Our starting design was an antibody Fv, modelled against a largely helical patch on a putative metal-binding protein from Bradyrhizobium.

Here is the target: MHPEASKLIFEEEVGRWPPDLASTRGWIMHEVAYPVIDCEFTRPGRTPLRLKMSFDDWDDQPPSIALLSSAGALLSSLPPNLSNIYNPSAHPITGRPFVCVAGSREFHTHSSHLNEPWSQFRGKPGFGIGDIMTKLWHGWLKGAG

And here is the starting design: VH: EVQLVESGGGLIQPGGSLRLSCAASGFTFSNSDMSWVRQAPGKGLEWVSVIGENGKTYYADSVKGRFTISRDNSKNTLYLQMSSLRAEDTAVYYCARDLWSAFDYWGQGTMVTVSS VL: DIQMTQSPFTLSASVGDRVTITCRASQSDVPYYNWYQQKPGKAPKLLIYAAFLLYSGVPSRFSGSESGTDFTLTISSLQPEDFATYYCQQGDDDSYTFGQGTKVEIK

Predicted complex (target, then binder):
């Protein structure tokens, strides 16, 4: 996809979000500018989780999602009791914990999911940027922290 | 085109049993969670039961121990086995597809009437 | 169990009005709040899911928002086809709860 077309799709999706979404959900938005969303999930008494997402070539490609500490360092281990969409095992390529759910690049490029290409999901209900963000937040929220 | 078609409703006496079926088409049934939702005449919506793609089942307290949800993926069919039926089970029963805890496709429903 | 308290029960409005329906959940940490429209004799239709996401094919005059345990459906400019009953619903992996409904009547 042409980079300008990808940028327009990204901006149209994010531009539809309620202006207070981040404050309502306890999200610290470190950056929201194509192709990046750098978001930290927070709640009093819980271990924060920061996700840096790259939406290059969206929506021909799903976002690549890096799991970070609050300081922005790549995580080598996860907070306890996250949903199973947060895989604590080393990804075969990065050697680090990763997001293992349909809608992440790390899922669709994993050897166990090559028969589930992003093309089967893109453009369908439940696979927009807001859907992916909400699923990631839900997976963190259900954890014990 | 997603379609869900319920069948098996009818008139039954209290304490009776009835099996509802829902024929699904237009999507990969085996990859979807499926629910039953009911609506008594003139009343609101009430969730009844869900069966996951992994086969796990959950029930509303009002039907637990009396109703059994099941699926046959080879036939793209969802079932609800109802037993020990009561007057308060009288409702239209909808089959619904689960999209991340929302119901994005519904059948037209089948009526179950429990009356002496 | 999550309890959902929906208000108002009945609402009268004119075409072109801004309509707001509110649902209050008994707990704030459950992640999925959904809105449905139901017309007499018909199955419900999904409008909004995850509190703010517009379902495919739903007109943009429908929107959802959240504040703590309060969840709001807004119709920015009521149309004649929007005469219906609206339900909120909370969902989790193993448990689902509907509000009691709001009937929207066109004056």
């Amino acid at each position: 996809m042409h980079p300008e077309a990808s940028k327009l799709i990204f901006e149209e999706e994010v531009g539809r979000w309620p202006p207070d979404l981040a404050s309502t959900r306890g999200w610290i938005m470190h950056e929201v500018a194509y192709p990046v969303i750098d978001c930290e999930f927070t709640r009093p008494g819980r271990t924060p989780l920061r996700l840096k997402m790259s939406f290059d070539d969206w929506d021909d490609q799903p976002p690549s999602i890096a799991l970070l500490s609050s300081a922005g360092a790549l995580l080598s281990s996860l907070p306890p009791n996250l949903s199973n969409i947060y895989n604590p095992s080393a990804h075969p390529i990065t050697g680090r914990p990763f997001v293992c759910v349909a809608g992440s690049r790390e899922f669709h490029t994993h050897s166990s999911h090559l028969n589930e290409p992003w093309s089967q999901f893109r453009g369908k209900p439940g696979f927009g940027i807001g859907d992916i963000m909400t699923k990631l937040w839900h997976g963190w929220l259900k954890g014990a922290g | 085109e997603v379609q869900l078609v319920e069948s098996g409703g009818g008139l039954i006496q209290p304490g009776g049993s009835l099996r509802l079926s829902c024929a699904a088409s237009g999507f990969t049934f085996s990859n979807s969670d499926m629910s039953w939702v009911r609506q008594a005449p003139g009343k609101g919506l009430e969730w009844v039961s869900v069966i996951g793609e992994n086969g796990k089942t959950y029930y509303a307290d009002s039907v637990k121990g009396r109703f059994t949800i099941s699926r046959d993926n080879s036939k793209n069919t969802l079932y609800l086995q109802m037993s020990s039926l009561r007057a308060e089970d009288t409702a239209v029963y909808y089959c619904a597809r689960d999209l991340w805890s929302a119901f994005d496709y519904w059948g037209q429903g089948t009526m179950v009437t429990v009356s002496s | 169990d999550i309890q959902m308290t929906q208000s108002p029960f009945t609402l009268s409005a004119s075409v072109g009005d801004r309509v707001t329906i509110t649902c209050r959940a008994s707990q704030s940490d459950v992640p999925y709040y959904n809105w449905y429209q139901q017309k007499p004799g018909k199955a419900p239709k999904l409008l909004i899911y995850a509190a703010f996401l517009l379902y495919s094919g739903v007109p943009s005059r429908f929107s959802g928002s959240e504040s703590g345990t309060d969840f709001t459906l807004t119709i920015s400019s009521l149309q004649p086809e929007d005469f219906a009953t609206y339900y909120c619903q909370q969902g989790d992996d193993d448990s689902y709860t509907f509000g009691q409904g709001t009937k929207v009547e066109i004056k």

Nothing here was measured: the structures were computed, and each substitution's effect was inferred from how a prediction model rated the interface. HC and LC mark the binder's heavy and light chains, and residues without either label belong to the target. Numbering runs sequentially along each chain, without an antibody scheme.

The light chain supplied most of the interface. LC Phe52 lay against Trp17, Pro18, Leu21 and Arg25, while LC Leu53 and LC Tyr49 met Asp131, and LC Pro31 and LC Tyr32 leaned on His138. Salt bridges joined LC Glu66 to Arg25 and LC Asp92 to Lys142. From CDR-H3, HC Leu99 and HC Trp100 reached the target loop around Pro125 and Gly126. We will compare each variant with its parent, the best design up to that point.

## Variant 1: LC 50

LC p.Ala50Arg, in CDR-L2, ranked far lower and was dropped. The alanine had rested against Thr134, with its backbone hydrogen-bonded to Arg25. With arginine, the binder could not be placed reliably. Perhaps a long, positive side chain had no room so near Arg25.

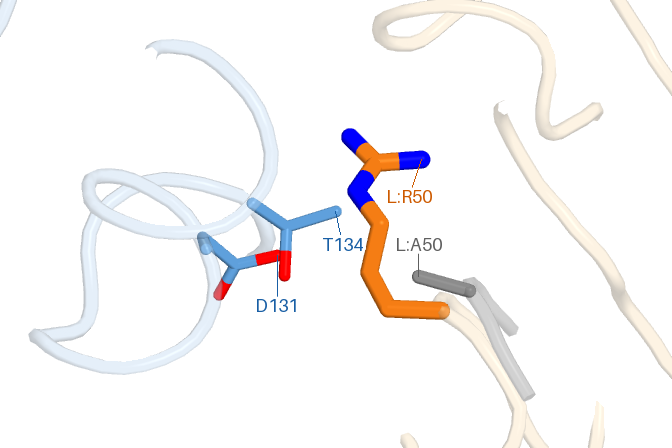
LC p.Ala50Arg near Asp131 and Thr134, with the old side chain gray, the new one orange and target residues blue. These views use one predicted model apiece and draw its polar contacts as dashes; the description keeps to bonds found in a majority of the models.

## Variant 2: HC 99

HC p.Leu99Phe was expected to help, and it gave us a new parent. Leucine had contacted only Pro125, whereas phenylalanine covered Gly126 too, plausibly because a flat ring suits a proline and the exposed backbone of a glycine. Elsewhere, HC Trp100 traded Phe127 for Thr134, and LC Tyr32 gained a hydrogen bond to His138.

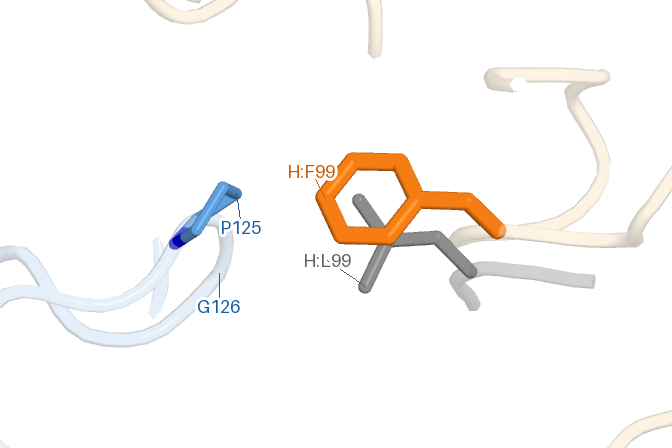
HC p.Leu99Phe beside Pro125 and Gly126.

## Variant 3: HC 99

With HC p.Phe99Tyr, predicted affinity was far lower, so phenylalanine stayed. Tyrosine kept the same packing and even added a hydrogen bond to the Pro125 backbone, so the contacts don't explain the fall. Stripping water from the hydroxyl may have cost more than that bond repaid.

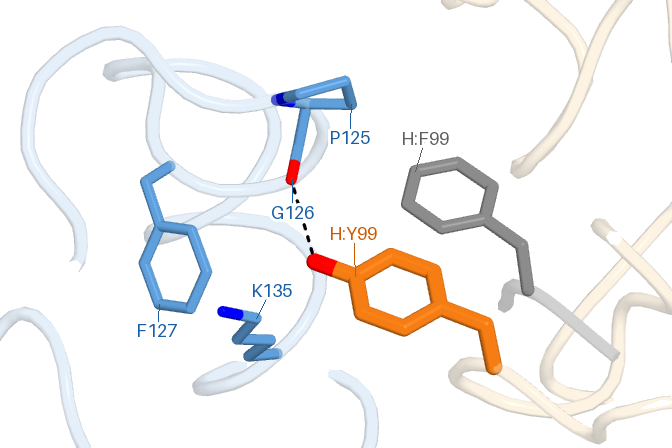
HC p.Phe99Tyr with Pro125, Gly126, Phe127 and Lys135.

## Variant 4: LC 52

LC p.Phe52Glu was predicted to be very harmful. The phenylalanine had nestled among Trp17, Pro18, Leu21 and Arg25, and glutamate left the docking uncertain. You might expect an acid to pair with Arg25, but the rest of this patch is hydrophobic and probably suited a charge poorly.

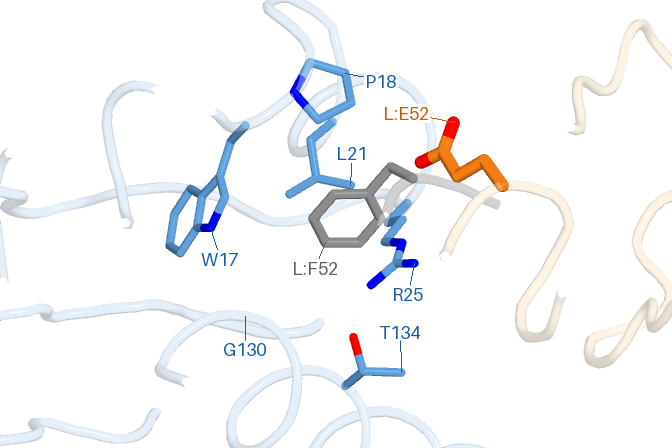
LC p.Phe52Glu among Trp17, Pro18, Leu21 and Arg25.

## Variant 5: LC 52

LC p.Phe52Trp ranked lower than the parent. Tryptophan retained Trp17, Pro18 and Leu21, but exchanged Arg25 for Gly130. The larger ring system apparently fitted less well, and we carried phenylalanine forward.

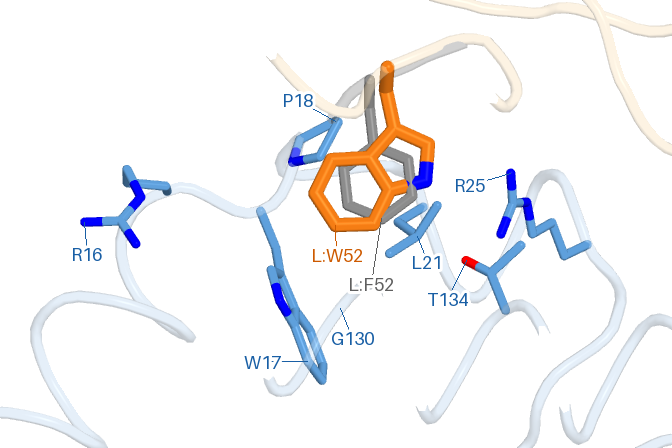
LC p.Phe52Trp with Trp17, Pro18, Leu21, Arg25 and Gly130.

## Variant 6: HC 100

HC p.Trp100Phe raised predicted affinity and became the parent. By this stage the tryptophan had been lying against Asp131, Thr134 and Lys135. Phenylalanine kept Asp131 and Lys135, gave up Thr134 and reached Gly126. A smaller ring may have sat more comfortably between the target's loop and helix.

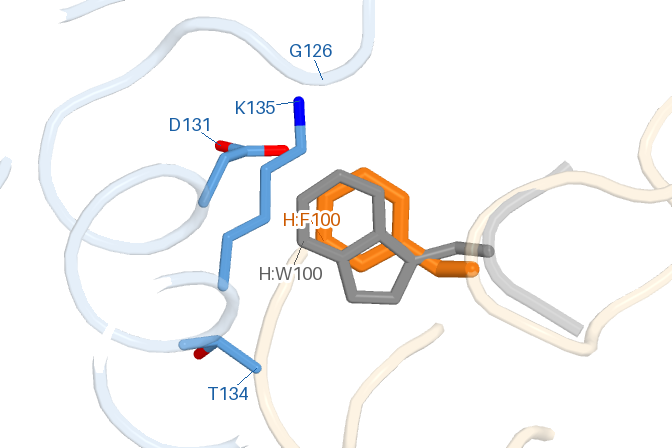
HC p.Trp100Phe near Gly126, Asp131, Thr134 and Lys135.

## Variant 7: LC 53 and LC 92

Together, LC p.Leu53Asn and LC p.Asp92Ser were expected to hurt badly, and neither was kept. The leucine had covered Gly130 and Asp131, and the aspartate had paired with Lys142. No trustworthy arrangement emerged for the variant. Losing hydrophobic packing, the salt bridge or both could have been responsible.

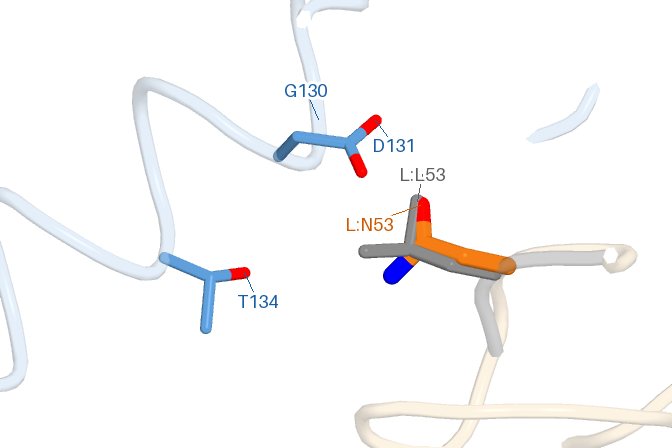
LC p.Leu53Asn near Gly130, Asp131 and Thr134, with the variant laid onto the parent's pose.

## Variant 8: LC 29

LC p.Asp29Glu, in CDR-L1, was predicted to be harmless, with no clear gain, and the parent stood. Either acid only grazed Arg43, so the extra length seemed to buy nothing.

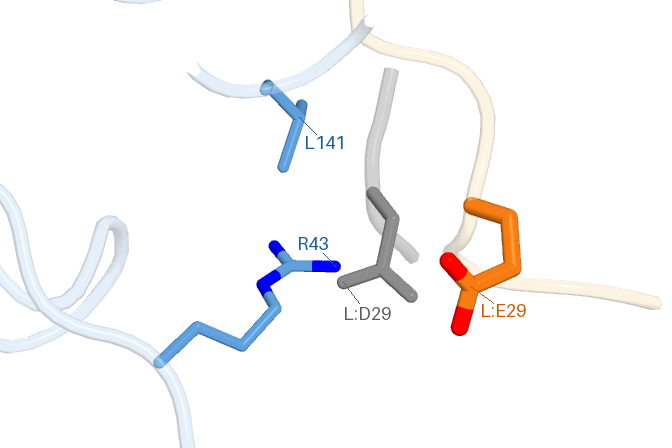
LC p.Asp29Glu with Arg43 and Leu141.

## Variant 9: HC 100

Predicted affinity was lower for HC p.Phe100Tyr, which was set aside. Tyrosine preserved the packing against Gly126, Asp131 and Lys135 and added a hydrogen bond to the Gly126 backbone. Those contacts offer no reason for a loss, although, as at HC 99, partly burying a hydroxyl may have been costly.

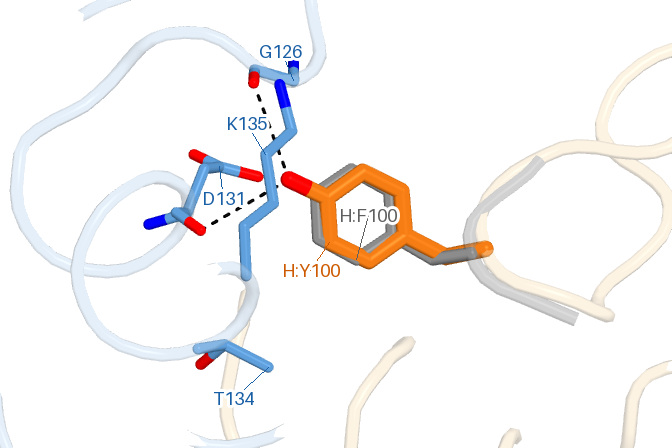
HC p.Phe100Tyr beside Gly126, Asp131, Thr134 and Lys135.

## Variant 10: LC 52

LC p.Phe52Asp ranked far below the parent. Without the ring against Trp17, Pro18, Leu21 and Arg25, the modelled complex was unreliable. A short, charged side chain presumably could not cover that surface.

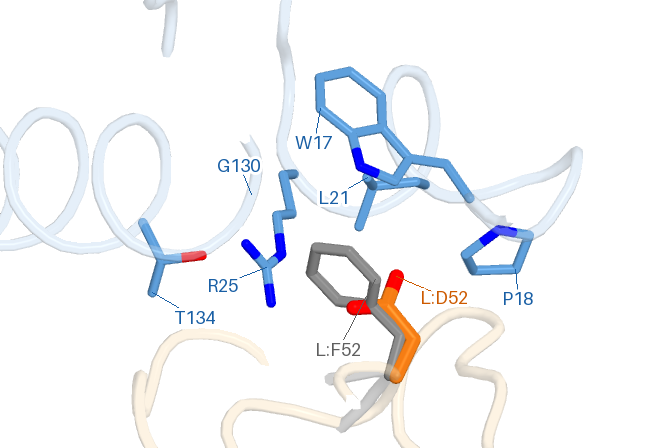
LC p.Phe52Asp near Trp17, Pro18, Leu21 and Arg25, with the variant superimposed on the parent's pose.

## Variant 11: LC 52

What about LC p.Phe52Asn? It was expected to hurt severely, and the ring's packing again gave way to an uncertain placement. Asparagine is neutral, so charge alone could hardly explain the results here. The likelier common cause was the loss of a well-fitting hydrophobic side chain.

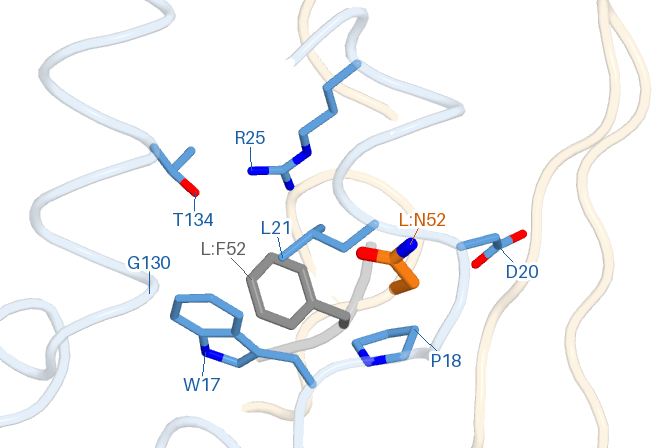
LC p.Phe52Asn among Trp17, Pro18, Asp20, Leu21 and Arg25.

## Variant 12: HC 102 and LC 31

The pair HC p.Ala102Gly and LC p.Pro31Ala ranked higher, and both entered the parent. HC 102 made no lasting contact with the target in either form. LC Pro31 had pressed against Trp137 and His138, while alanine merely brushed His138. Its neighbour LC Val30, however, now settled against His138, Leu141 and Lys142. Removing a rigid proline may have let CDR-L1 present that valine to the helix, but glycine could also have relaxed CDR-H3, so we cannot credit either substitution alone.

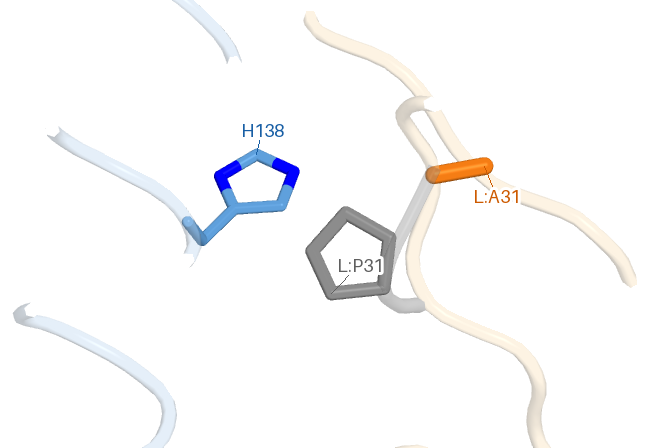
LC p.Pro31Ala beside His138, with the old binder laid onto the new pose.

## Variant 13: HC 56 and LC 29

Combining HC p.Lys56Asn with LC p.Asp29Ile left predicted affinity about level, and neither was adopted. These positions did not consistently reach the target before or after, which probably explains why losing their charges mattered little.

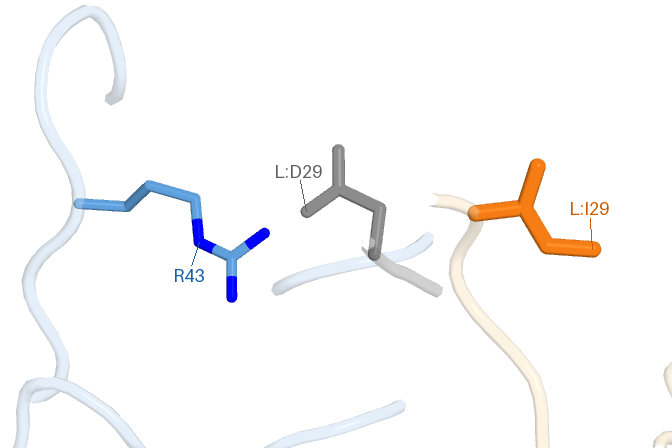
LC p.Asp29Ile with Arg43.

## Variant 14: LC 33

LC p.Tyr33His ranked alongside the parent without replacing it. Neither ring engaged the target steadily. Nearby, LC Val30 swapped its packing against His138 for a backbone hydrogen bond to that residue, apparently an even trade.

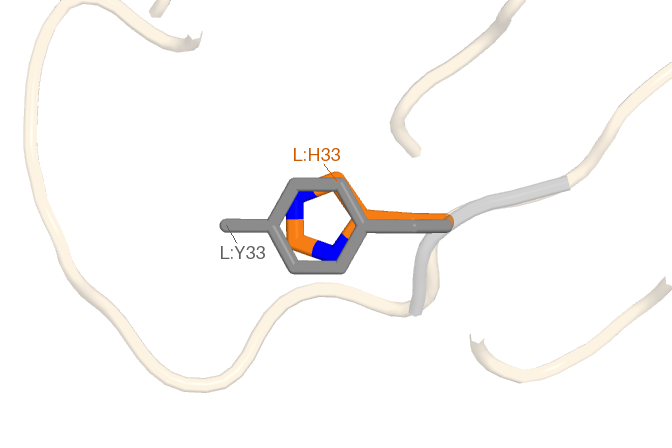
LC p.Tyr33His, with no target residue near enough to draw.

## Variant 15: HC 32

HC p.Ser32Asp, in CDR-H1, was predicted to be neutral, so serine remained. Neither side chain had a regular partner on the target, and the new charge likely lay outside the interface.

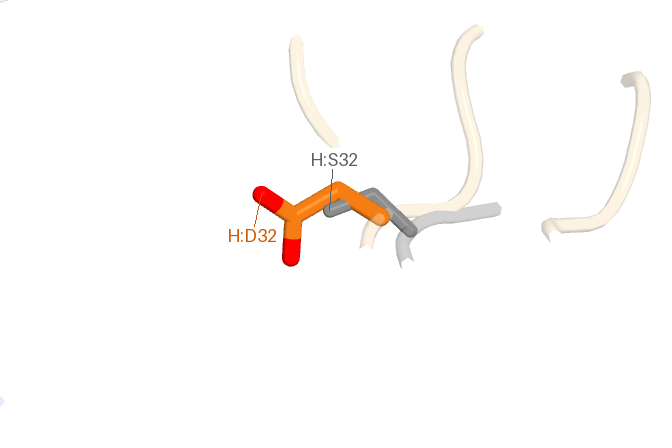
HC p.Ser32Asp, too far from the target for any of its residues to appear.

## Variant 16: HC 100 and LC 53

HC p.Phe100His with LC p.Leu53Thr gave much lower predicted affinity, and the parent held. Histidine kept Gly126 and Asp131 but lost Lys135, while threonine lost Gly130 and scarcely reached Asp131. CDR-L1 also shifted its contacts: LC Val30 left Leu141 and Lys142, LC Ala31 met Trp137 and His138, and LC Ser28 made a backbone hydrogen bond to Arg43. Both replacements were smaller and more polar, so thinner packing at either site could have been to blame.

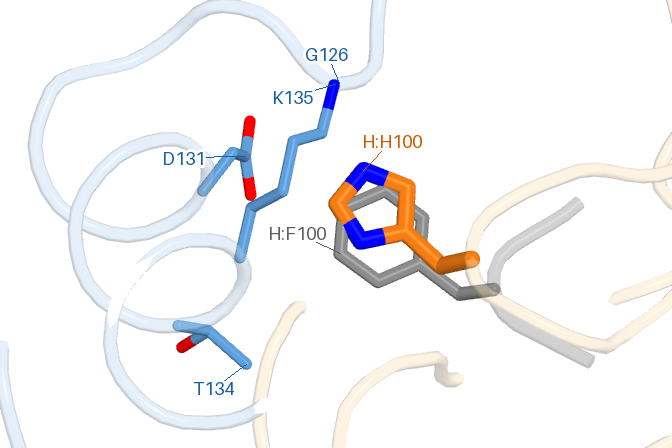
HC p.Phe100His near Gly126, Asp131, Thr134 and Lys135.

## Variant 17: HC 99

HC p.Phe99Met was expected to hurt and was not retained. Where the ring had covered Pro125 and Gly126, methionine only skimmed Pro125. HC Phe100 picked up Pro125 but let go of Asp131 and Lys135, suggesting that the ring at HC 99 had also helped position its neighbour.

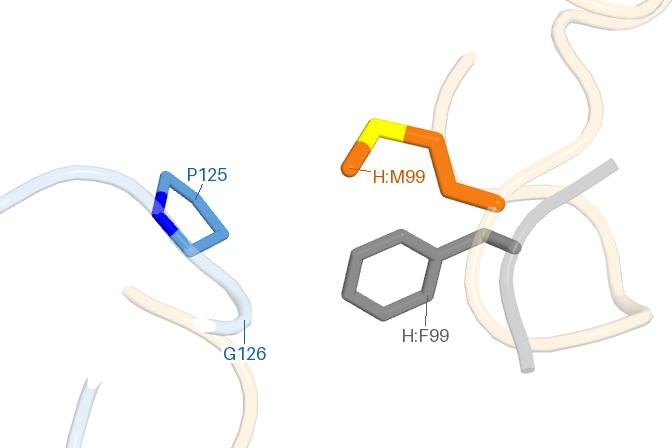
HC p.Phe99Met beside Pro125 and Gly126.

## What the predictions favored

The best design was variant 12, which ranked far higher than the start and had a confidently predicted interface. It carried HC p.Leu99Phe, HC p.Trp100Phe, HC p.Ala102Gly and LC p.Pro31Ala.

Here is its sequence: VH: EVQLVESGGGLIQPGGSLRLSCAASGFTFSNSDMSWVRQAPGKGLEWVSVIGENGKTYYADSVKGRFTISRDNSKNTLYLQMSSLRAEDTAVYYCARDFFSGFDYWGQGTMVTVSS VL: DIQMTQSPFTLSASVGDRVTITCRASQSDVAYYNWYQQKPGKAPKLLIYAAFLLYSGVPSRFSGSESGTDFTLTISSLQPEDFATYYCQQGDDDSYTFGQGTKVEIK

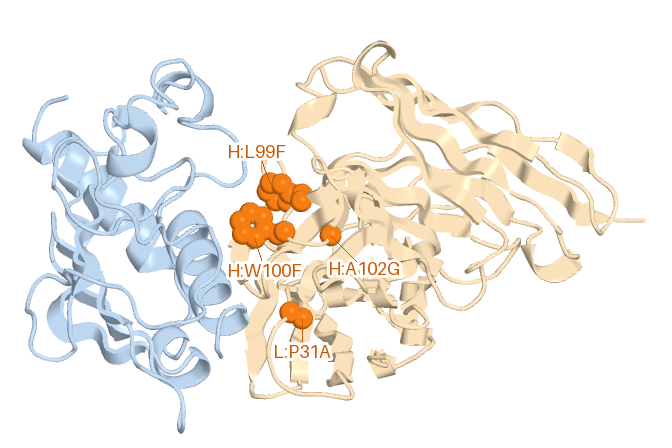
The final complex, with the target pale blue, the binder pale orange and side chains that differ from the start as orange spheres.

So what did this target want? Above all, the predictions favored plain phenyl rings: LC Phe52 on the patch formed by Trp17, Pro18, Leu21 and Arg25, HC Phe99 over Pro125 and Gly126, and HC Phe100 spanning Gly126, Asp131 and Lys135. They also favored HC Gly102 and LC Ala31 as a pair, with LC Val30 lying against the helix around Leu141.

Hydrophobic LC Leu53 looked worth keeping over Gly130 and Asp131, though it was never changed alone. Around this core, the final model held LC Tyr49 hydrogen-bonded to Asp131, LC Glu66 paired with Arg25, and LC Asp92 and LC Asp93 paired with Lys142, although none was tested individually.

The predictions argued against arginine in place of the small LC Ala50, polar residues or tryptophan at LC 52, methionine at HC 99, and tyrosine at HC 99 or HC 100, despite its extra hydrogen bond. Substitutions at the fringe, such as LC 29, LC 33 and HC 32, made little difference. For predicted affinity on this surface, the safest choice was a nonpolar ring of just the size each core site could take.